# Fitting an antibody to a carboxypeptidase regulatory-like domain

An arginine stands out among the leucines, methionines and aromatic rings of this binding site, offering both a charged tip for hydrogen bonds and a long stem for packing. It belongs to the target, a carboxypeptidase regulatory-like domain-containing protein from Betaproteobacteria. The binder is an antibody Fv.

Target sequence: MSRRRVLLQAALGAAMLCLAPKDAAQPFMGQTVPVQGQLVSRNQGPVPGLTVFLLHPMLGRSMPSITDQYGRFGWVAIPLRPEAYFLEIYWGPNLVYRQAVQVMQPLTIAPIFL

Starting Fv: VH: QVQLQESGPGLVKPSETLSLTCTVSGGSISGIYQFWGWIRQPPGKGLEWIGSIFESEITLYNPSLKSRVTISVDTSKNQFSLKMNSMTAADTAVYYCARRDFDDFEDYDYPTGNYFRYWGQGTLVTVSS VL: QSALTQPPSVSGAPGQRVAISCTGSSATIGPGTKVHWYQQLPRTAPKLLIYGNKRRPSGVPDRFSGSQSGTSASLVITGLQPEDEADYFCQSLDLNLDTAVFGTGTKVTVL

Predicted complex (target, then binder):
């Protein structure tokens, strides 16, 4: 009996695009950029179905991005901030990856091997 | 249950440095997602955020106070501290320590942040000559 | 300006409904921010009452509810009880200043 089989309900909040309105558009805070990346297993190719966040200590977490069949994730509008974000990857309830990333311009994160 | 208790002097002379400590019980002060803050309430005013410390190292300060404030963690004592330089009568207030929570995964459709779930009882600091 | 504006006081009889407004700007209340509410009984610390505009922490009665629309938020107390007599503060993030900001506070009086 293991909680490892707690599956994410991938039946999607994506259809719920009423979720995140665009940023509140202050002069400086209205600047956002796309961020994207890809998860790759060490020996087995893409890693689909994992939940990826950007966490900013002040702003909170981004909308979740669920990795697709190619292990890709991303957001179209992440606020530019001088402070680092934390890129976090969850497998079900378990945090399996965390790394600081700077979001100062459009960003493609180097492939992450799990 | 996480519990917080402020300690420090109740009286500070003008121009001196306030030093307050928050002792945390029922949980560790350090580690992932540990987010601690200081908030004050001056007489006749509402609540004012002073600053916070995230994961023992990342400090965030109210810009109006930043030049005078330092927040730090002492993991060996399970405490975090506030130092505020150059105190004036305008700094007389009740000072609270607090812990900030992050959202649960299961609340994806409505992300939240920057709220304080657990508060100490507060300590009155009077700045008087 | 970093304060959210609340009425200084509201009142109601036991069992009645009261509403407390919290007015901000596009930098403090809007799609990119959430509003939280705290109850402060006399001589006590604030207590989290509502977070994320409308969510209740465990232990908060469902007669407390929150909402957000435009640049304003509202806390509603239905079935007003004598123990609800307290100060209530809203709180948000100011996106321009990157600062947690609190409302001016509302005293609720139970008649």

Every structure and outcome here comes from a computational prediction, not from an assay. Binder residues are marked VH or VL, and numbering runs sequentially along each chain instead of following an antibody scheme. Each design makes one substitution in the incumbent, the best design so far, and is compared with it.

## 1. VH Tyr110 to Phe

VH Tyr110, in CDR-H3, has no stable contact with the target, and phenylalanine removes only its hydroxyl. The substitution is expected to enhance affinity, and this design becomes the incumbent.

The pose shifts, and the ring settles against target Leu59, Gly60, Arg61 (the site's prominent arginine), Ser62, Ile78, Pro79 and Tyr85. A buried hydroxyl needs a hydrogen-bond partner, so removing it probably lets the ring occupy a niche that offers none.

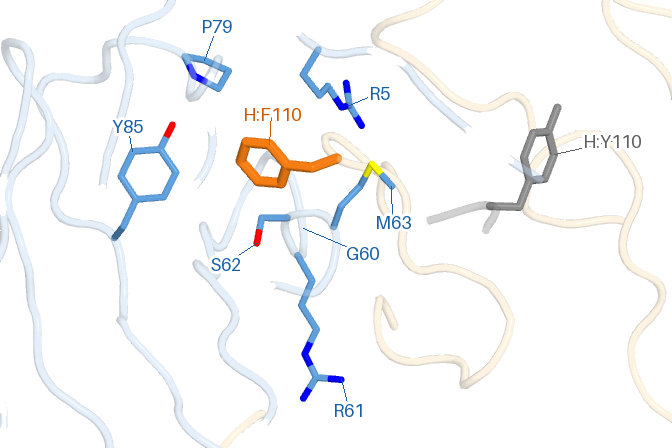
VH Tyr110 (gray) to Phe (orange), with target residues including Arg61, Pro79 and Tyr85 in blue and the old binder laid onto the new pose. In every panel, a dashed line is a polar contact in that particular model; the text goes by what most predictions agree on, which may be fewer bonds.

## 2. VL Leu93 to Phe

In CDR-L3, VL Leu93 rests against target Met58 and Leu59. Exchanging it for an aromatic ring is predicted to enhance affinity, so the incumbent now carries both VH Phe110 and VL Phe93.

The ring keeps the same partners, but the pose adjusts. VH Phe102 gains a backbone hydrogen bond to target Arg61 and VH Asp109 reaches target Met63, while VH Trp49 and VH Pro111 give up some packing. The broader side chain may cover this hydrophobic patch better and seat CDR-H3 more favorably.

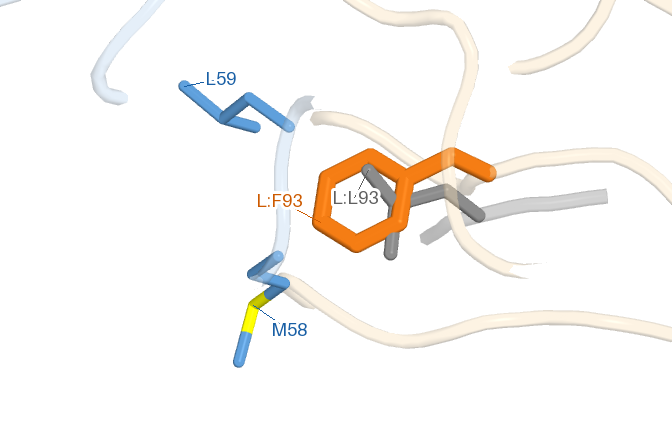
VL Leu93 to Phe, beside target Met58 and Leu59.

## 3. VH Asp109 to Ala

Alanine strips the carboxylate from VH Asp109, the CDR-H3 residue lying against target Met63. A large reduction in affinity is expected, and the incumbent stays.

The alanine's backbone forms a hydrogen bond with that of target Arg61, but VH Asn114 loses its hydrogen bonds to the backbone of target Pro57 and Met58. The aspartate may help shape the loop, a larger role than its modest contact suggests.

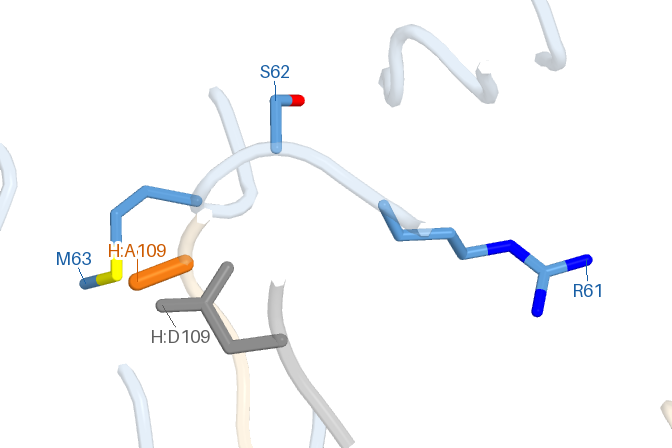
VH Asp109 to Ala, with target Arg61, Ser62 and Met63.

## 4. VH Phe54 to Leu

VH Phe54, in CDR-H2, meets target Leu55, Pro57 and Phe86. Leucine is also hydrophobic, but smaller and not flat. This design is expected to reduce affinity sharply and is set aside.

Of those partners, leucine retains only target Pro57. The pose shifts, and CDR-H3 loses hydrogen bonds to target Arg61 and Met58. Spanning this patch seems to take a full ring.

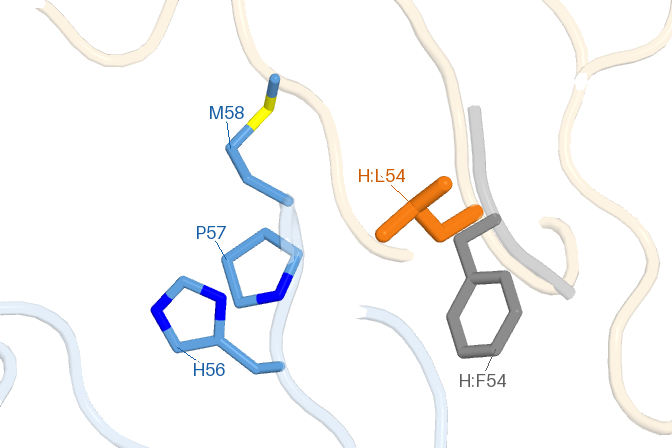
VH Phe54 to Leu, with target His56, Pro57 and Met58 and the old binder laid onto the new pose.

## 5. VH Tyr33 to Phe

From CDR-H1, VH Tyr33 lies against target Leu55 and Glu88 and forms hydrogen bonds with target Arg61, Glu88 and Tyr90. Phenylalanine keeps the ring without the hydroxyl. Predicted affinity falls steeply, leaving the incumbent in place.

The Fv can no longer be placed reliably, so there are no new contacts to interpret. The hydroxyl, which can both donate and accept hydrogen bonds, probably anchors this polar cluster.

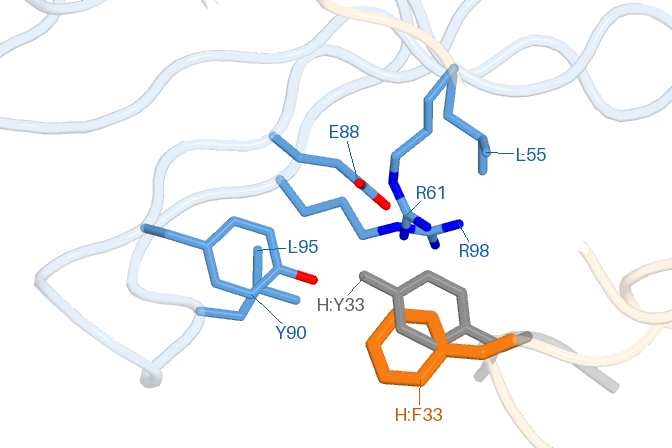
VH Tyr33 to Phe, with target Arg61, Glu88 and Tyr90 and the variant laid onto the earlier design's pose.

## 6. VH Tyr33 to Asp

Aspartate puts a short, acidic side chain where VH Tyr33 bridges target Arg61, Glu88 and Tyr90. The substitution is expected to reduce affinity greatly, and tyrosine is retained.

Again no trustworthy pose emerges. Aspartate is likely too short to reproduce the network and could repel target Glu88. Polarity alone appears no better a replacement than the ring alone.

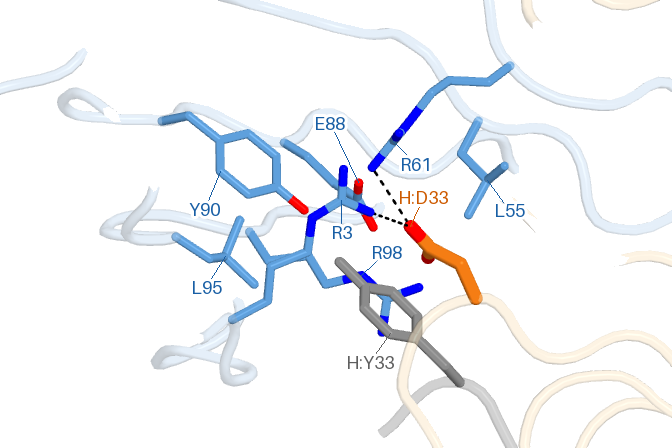
VH Tyr33 to Asp, with target residues including Leu55, Arg61, Glu88 and Tyr90.

## 7. VH Phe54 to Tyr

Here a hydroxyl is added to the CDR-H2 ring that touches target Leu55, Pro57 and Phe86. Much lower affinity is expected, so the incumbent holds.

Tyrosine keeps target Pro57 and Phe86 and gains a hydrogen bond to target Arg98. However, it leaves target Leu55, and VH Asn114 loses its bonds to the target backbone. Leucine here also loses target Leu55, suggesting that phenylalanine's exact fit matters more than an added polar contact.

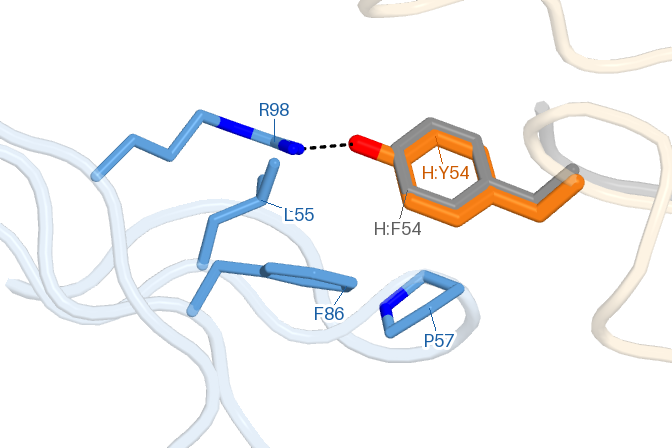
VH Phe54 to Tyr, with target Leu55, Pro57, Phe86 and Arg98.

## 8. VH Asp109 to Trp

The small acid beside target Met63 gives way to the bulkiest aromatic side chain. This is predicted to reduce affinity markedly and is not carried forward.

In a shifted pose, tryptophan spreads over target Pro21, Gln26 and Phe28, the stretch from Leu59 to Ser62, and Ile78, Pro79 and Tyr85. Much of that surface belongs to VH Phe110 in the incumbent, so the neighboring rings may compete for one niche. A backbone hydrogen bond to target Arg61 appears here, but the one from VH Phe102 disappears. Extensive contact at one residue need not improve the whole interface.

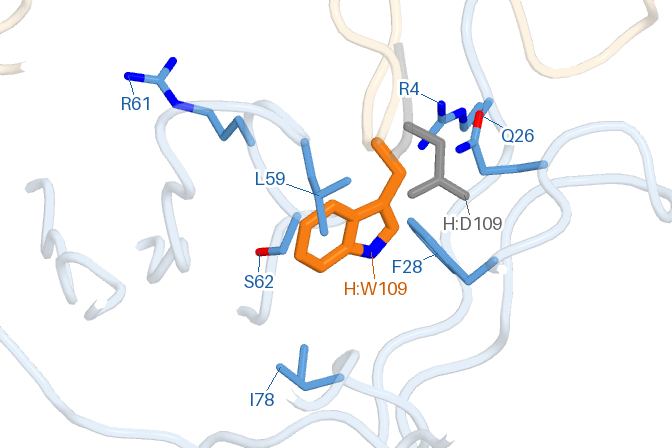
VH Asp109 to Trp, with target residues including Gln26, Phe28, Leu59, Arg61 and Ile78.

## 9. VL Phe93 to Ile

VL Phe93 covers target Met58 and Leu59, and isoleucine replaces its ring with a side chain branched near the backbone. The expected result is a large reduction in affinity, so phenylalanine stays.

Isoleucine touches the same residues, yet CDR-H3 loses contacts with target Arg61, Met63 and Tyr90. As with leucine at this position, an aliphatic side chain seems to support a less favorable seating of the Fv.

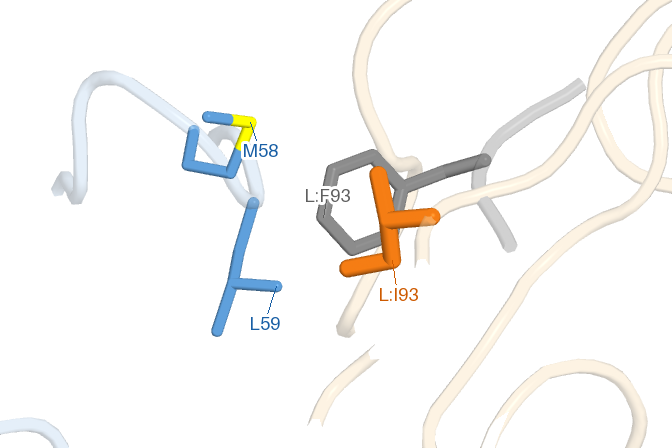
VL Phe93 to Ile, beside target Met58 and Leu59.

## 10. VH Asp109 to Leu

Leucine resembles VH Asp109 in branching but is nonpolar, like the target Met63 that the aspartate touches. The substitution is expected to reduce affinity, though less severely than alanine or tryptophan, and the incumbent remains.

Leucine only grazes target Arg61, and VH Phe105 loses its packing against that residue. With small, medium and large nonpolar replacements all disfavored, the carboxylate itself probably matters, although the contacts do not show how.

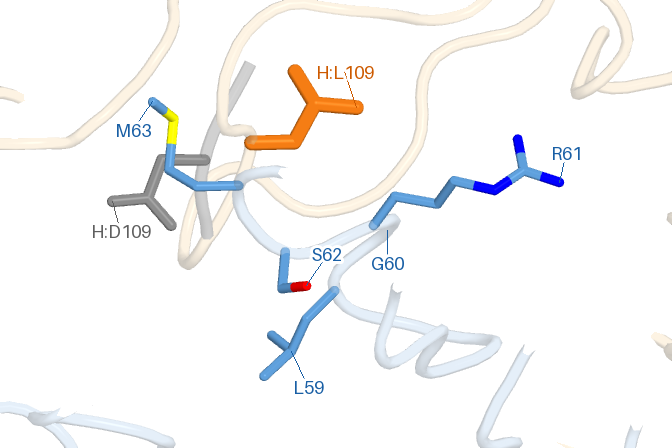
VH Asp109 to Leu, with the target stretch from Leu59 to Met63.

## 11. VH Tyr108 to Lys

In the incumbent, VH Tyr108 of CDR-H3 leans on target Arg61. Lysine trades its ring for a flexible, positively charged chain. Affinity is predicted to drop substantially, and the design is discarded.

Lysine finds no lasting contact. The pose moves, costing VH Phe102 its hydrogen bond to target Arg61 and VH Phe105 its packing there. An aromatic face plausibly suits the arginine better than another positive charge does.

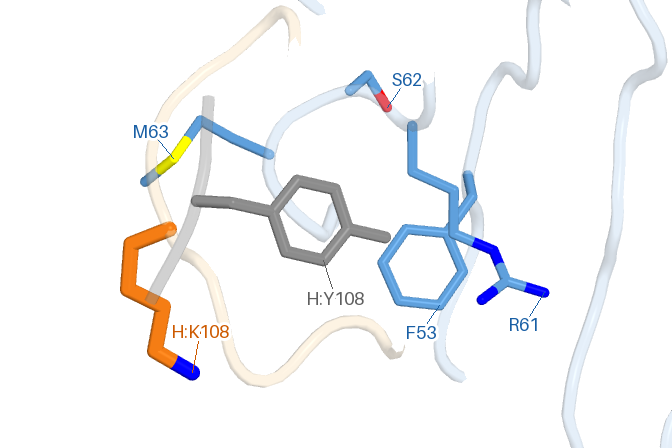
VH Tyr108 to Lys, with target Phe53, Arg61, Ser62 and Met63.

## 12. VH Phe110 to Ser

VH Phe110 fills the niche formed by target Leu59 through Ser62, Pro79 and Tyr85. Small, polar serine is expected to reduce affinity strongly, so the ring is kept.

Serine merely brushes target Met63 in an altered pose, and VH Thr112 loses its backbone pairing with target Leu59. The ring likely both fills the niche and holds the adjoining loop in register.

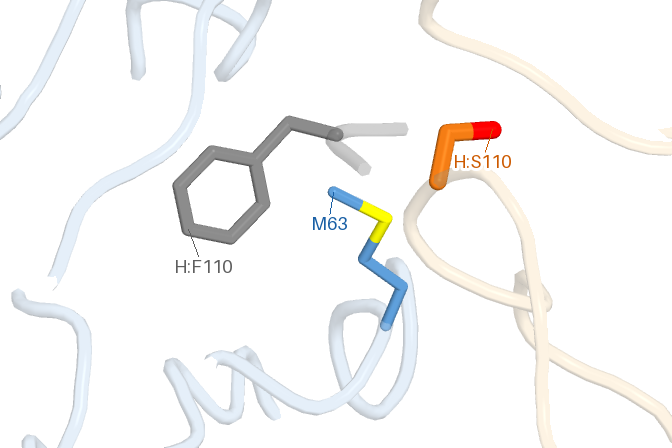
VH Phe110 to Ser, with target Met63 and the old binder laid onto the new pose.

## 13. VH Phe110 to Tyr

This design restores the starting hydroxyl to the ring nestled by target Pro79 and Tyr85, now with VL Phe93 present. A reduction in affinity is expected, and the incumbent is unchanged.

The pose shifts, and tyrosine sits outside the niche, in marginal contact with target Met63. The preference for phenylalanine thus holds with either leucine or phenylalanine at VL position 93, consistent with a niche that accommodates a hydroxyl poorly.

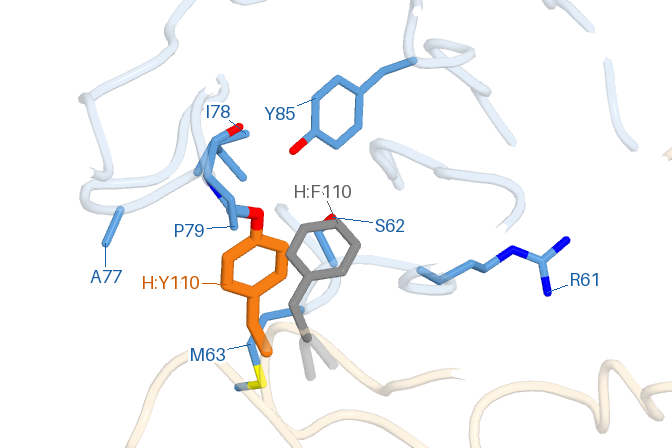
VH Phe110 to Tyr, with target residues including Arg61, Met63, Pro79 and Tyr85.

## 14. VH Arg100 to Gln

VH Arg100, near the start of CDR-H3, makes only glancing contact with target Gly60. Glutamine shortens it and removes its charge. The prediction is for greatly reduced affinity, so arginine remains.

No dependable pose results, and the old contact does not explain so large an effect. The arginine may organize its acid-rich loop from within.

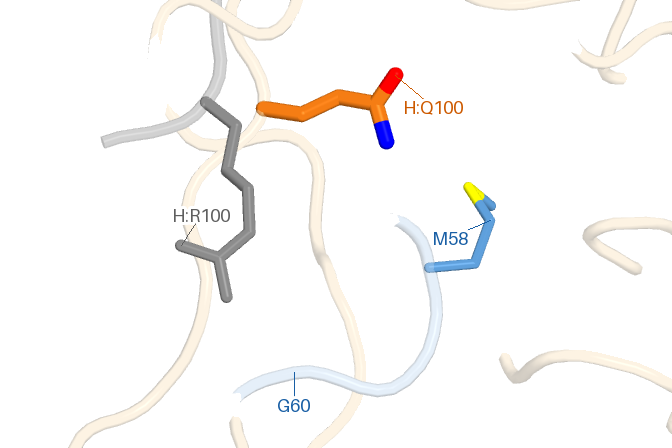
VH Arg100 to Gln, with target Met58 and Gly60.

## 15. VH Tyr108 to Arg

Arginine offers a flat, positively charged group in place of the ring resting on target Arg61. It is expected to reduce affinity considerably, and the incumbent stands.

The new side chain scarcely reaches target Phe53 and Arg61. As the pose shifts, VH Phe54, VH Phe105 and VH Asp109 each lose packing. Together with lysine, this points to loss of the ring, charge repulsion, or both.

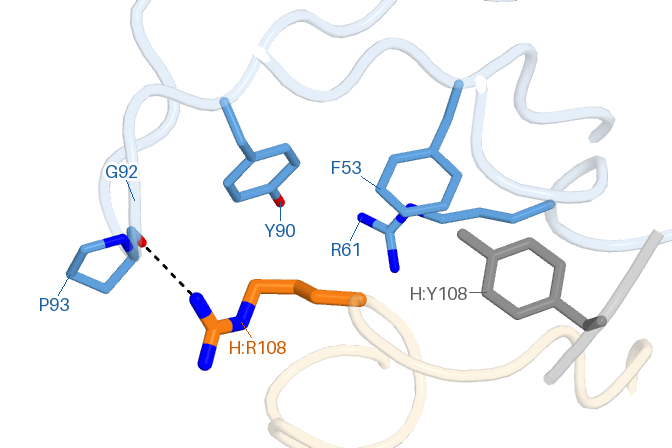
VH Tyr108 to Arg, with target Phe53, Arg61 and Tyr90 and the old binder laid onto the new pose.

## What the target asks of a binder

The best design combines VH Tyr110 to Phe with VL Leu93 to Phe. It is expected to enhance affinity greatly over the starting Fv, although confidence in its modelled interface is only moderate.

Final Fv: VH: QVQLQESGPGLVKPSETLSLTCTVSGGSISGIYQFWGWIRQPPGKGLEWIGSIFESEITLYNPSLKSRVTISVDTSKNQFSLKMNSMTAADTAVYYCARRDFDDFEDYDFPTGNYFRYWGQGTLVTVSS VL: QSALTQPPSVSGAPGQRVAISCTGSSATIGPGTKVHWYQQLPRTAPKLLIYGNKRRPSGVPDRFSGSQSGTSASLVITGLQPEDEADYFCQSFDLNLDTAVFGTGTKVTVL

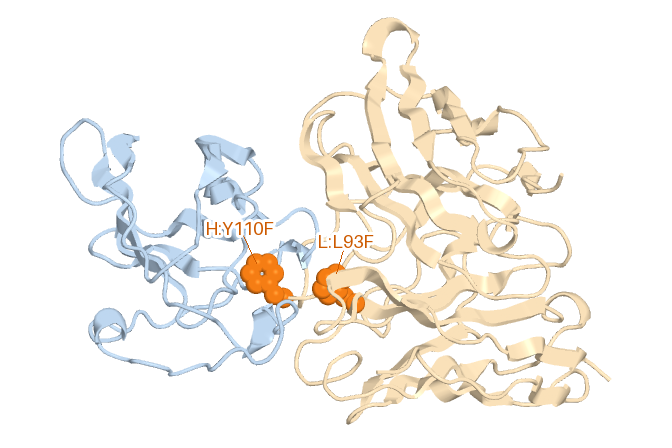
The final complex, with the target pale blue, the binder pale orange, and VH Phe110 and VL Phe93 as orange spheres.

The predictions favor phenylalanine on the target's packing surfaces: VH Phe110 in the niche by target Pro79 and Tyr85, VL Phe93 over target Met58 and Leu59, and VH Phe54 across target Leu55, Pro57 and Phe86. At the polar cluster of target Arg61, Glu88 and Tyr90, they favor VH Tyr33, with its hydroxyl. They also favor keeping aromatic VH Tyr108 against target Arg61, along with charged VH Asp109 and VH Arg100, which may support CDR-H3.

The predictions disfavor hydroxyls or smaller side chains at VH positions 54 and 110, aliphatic side chains at VL position 93, positive charge at VH position 108 and nonpolar replacements at VH position 109. They also warn against gaining a local contact at the expense of CDR-H3's existing hydrogen bonds to the target.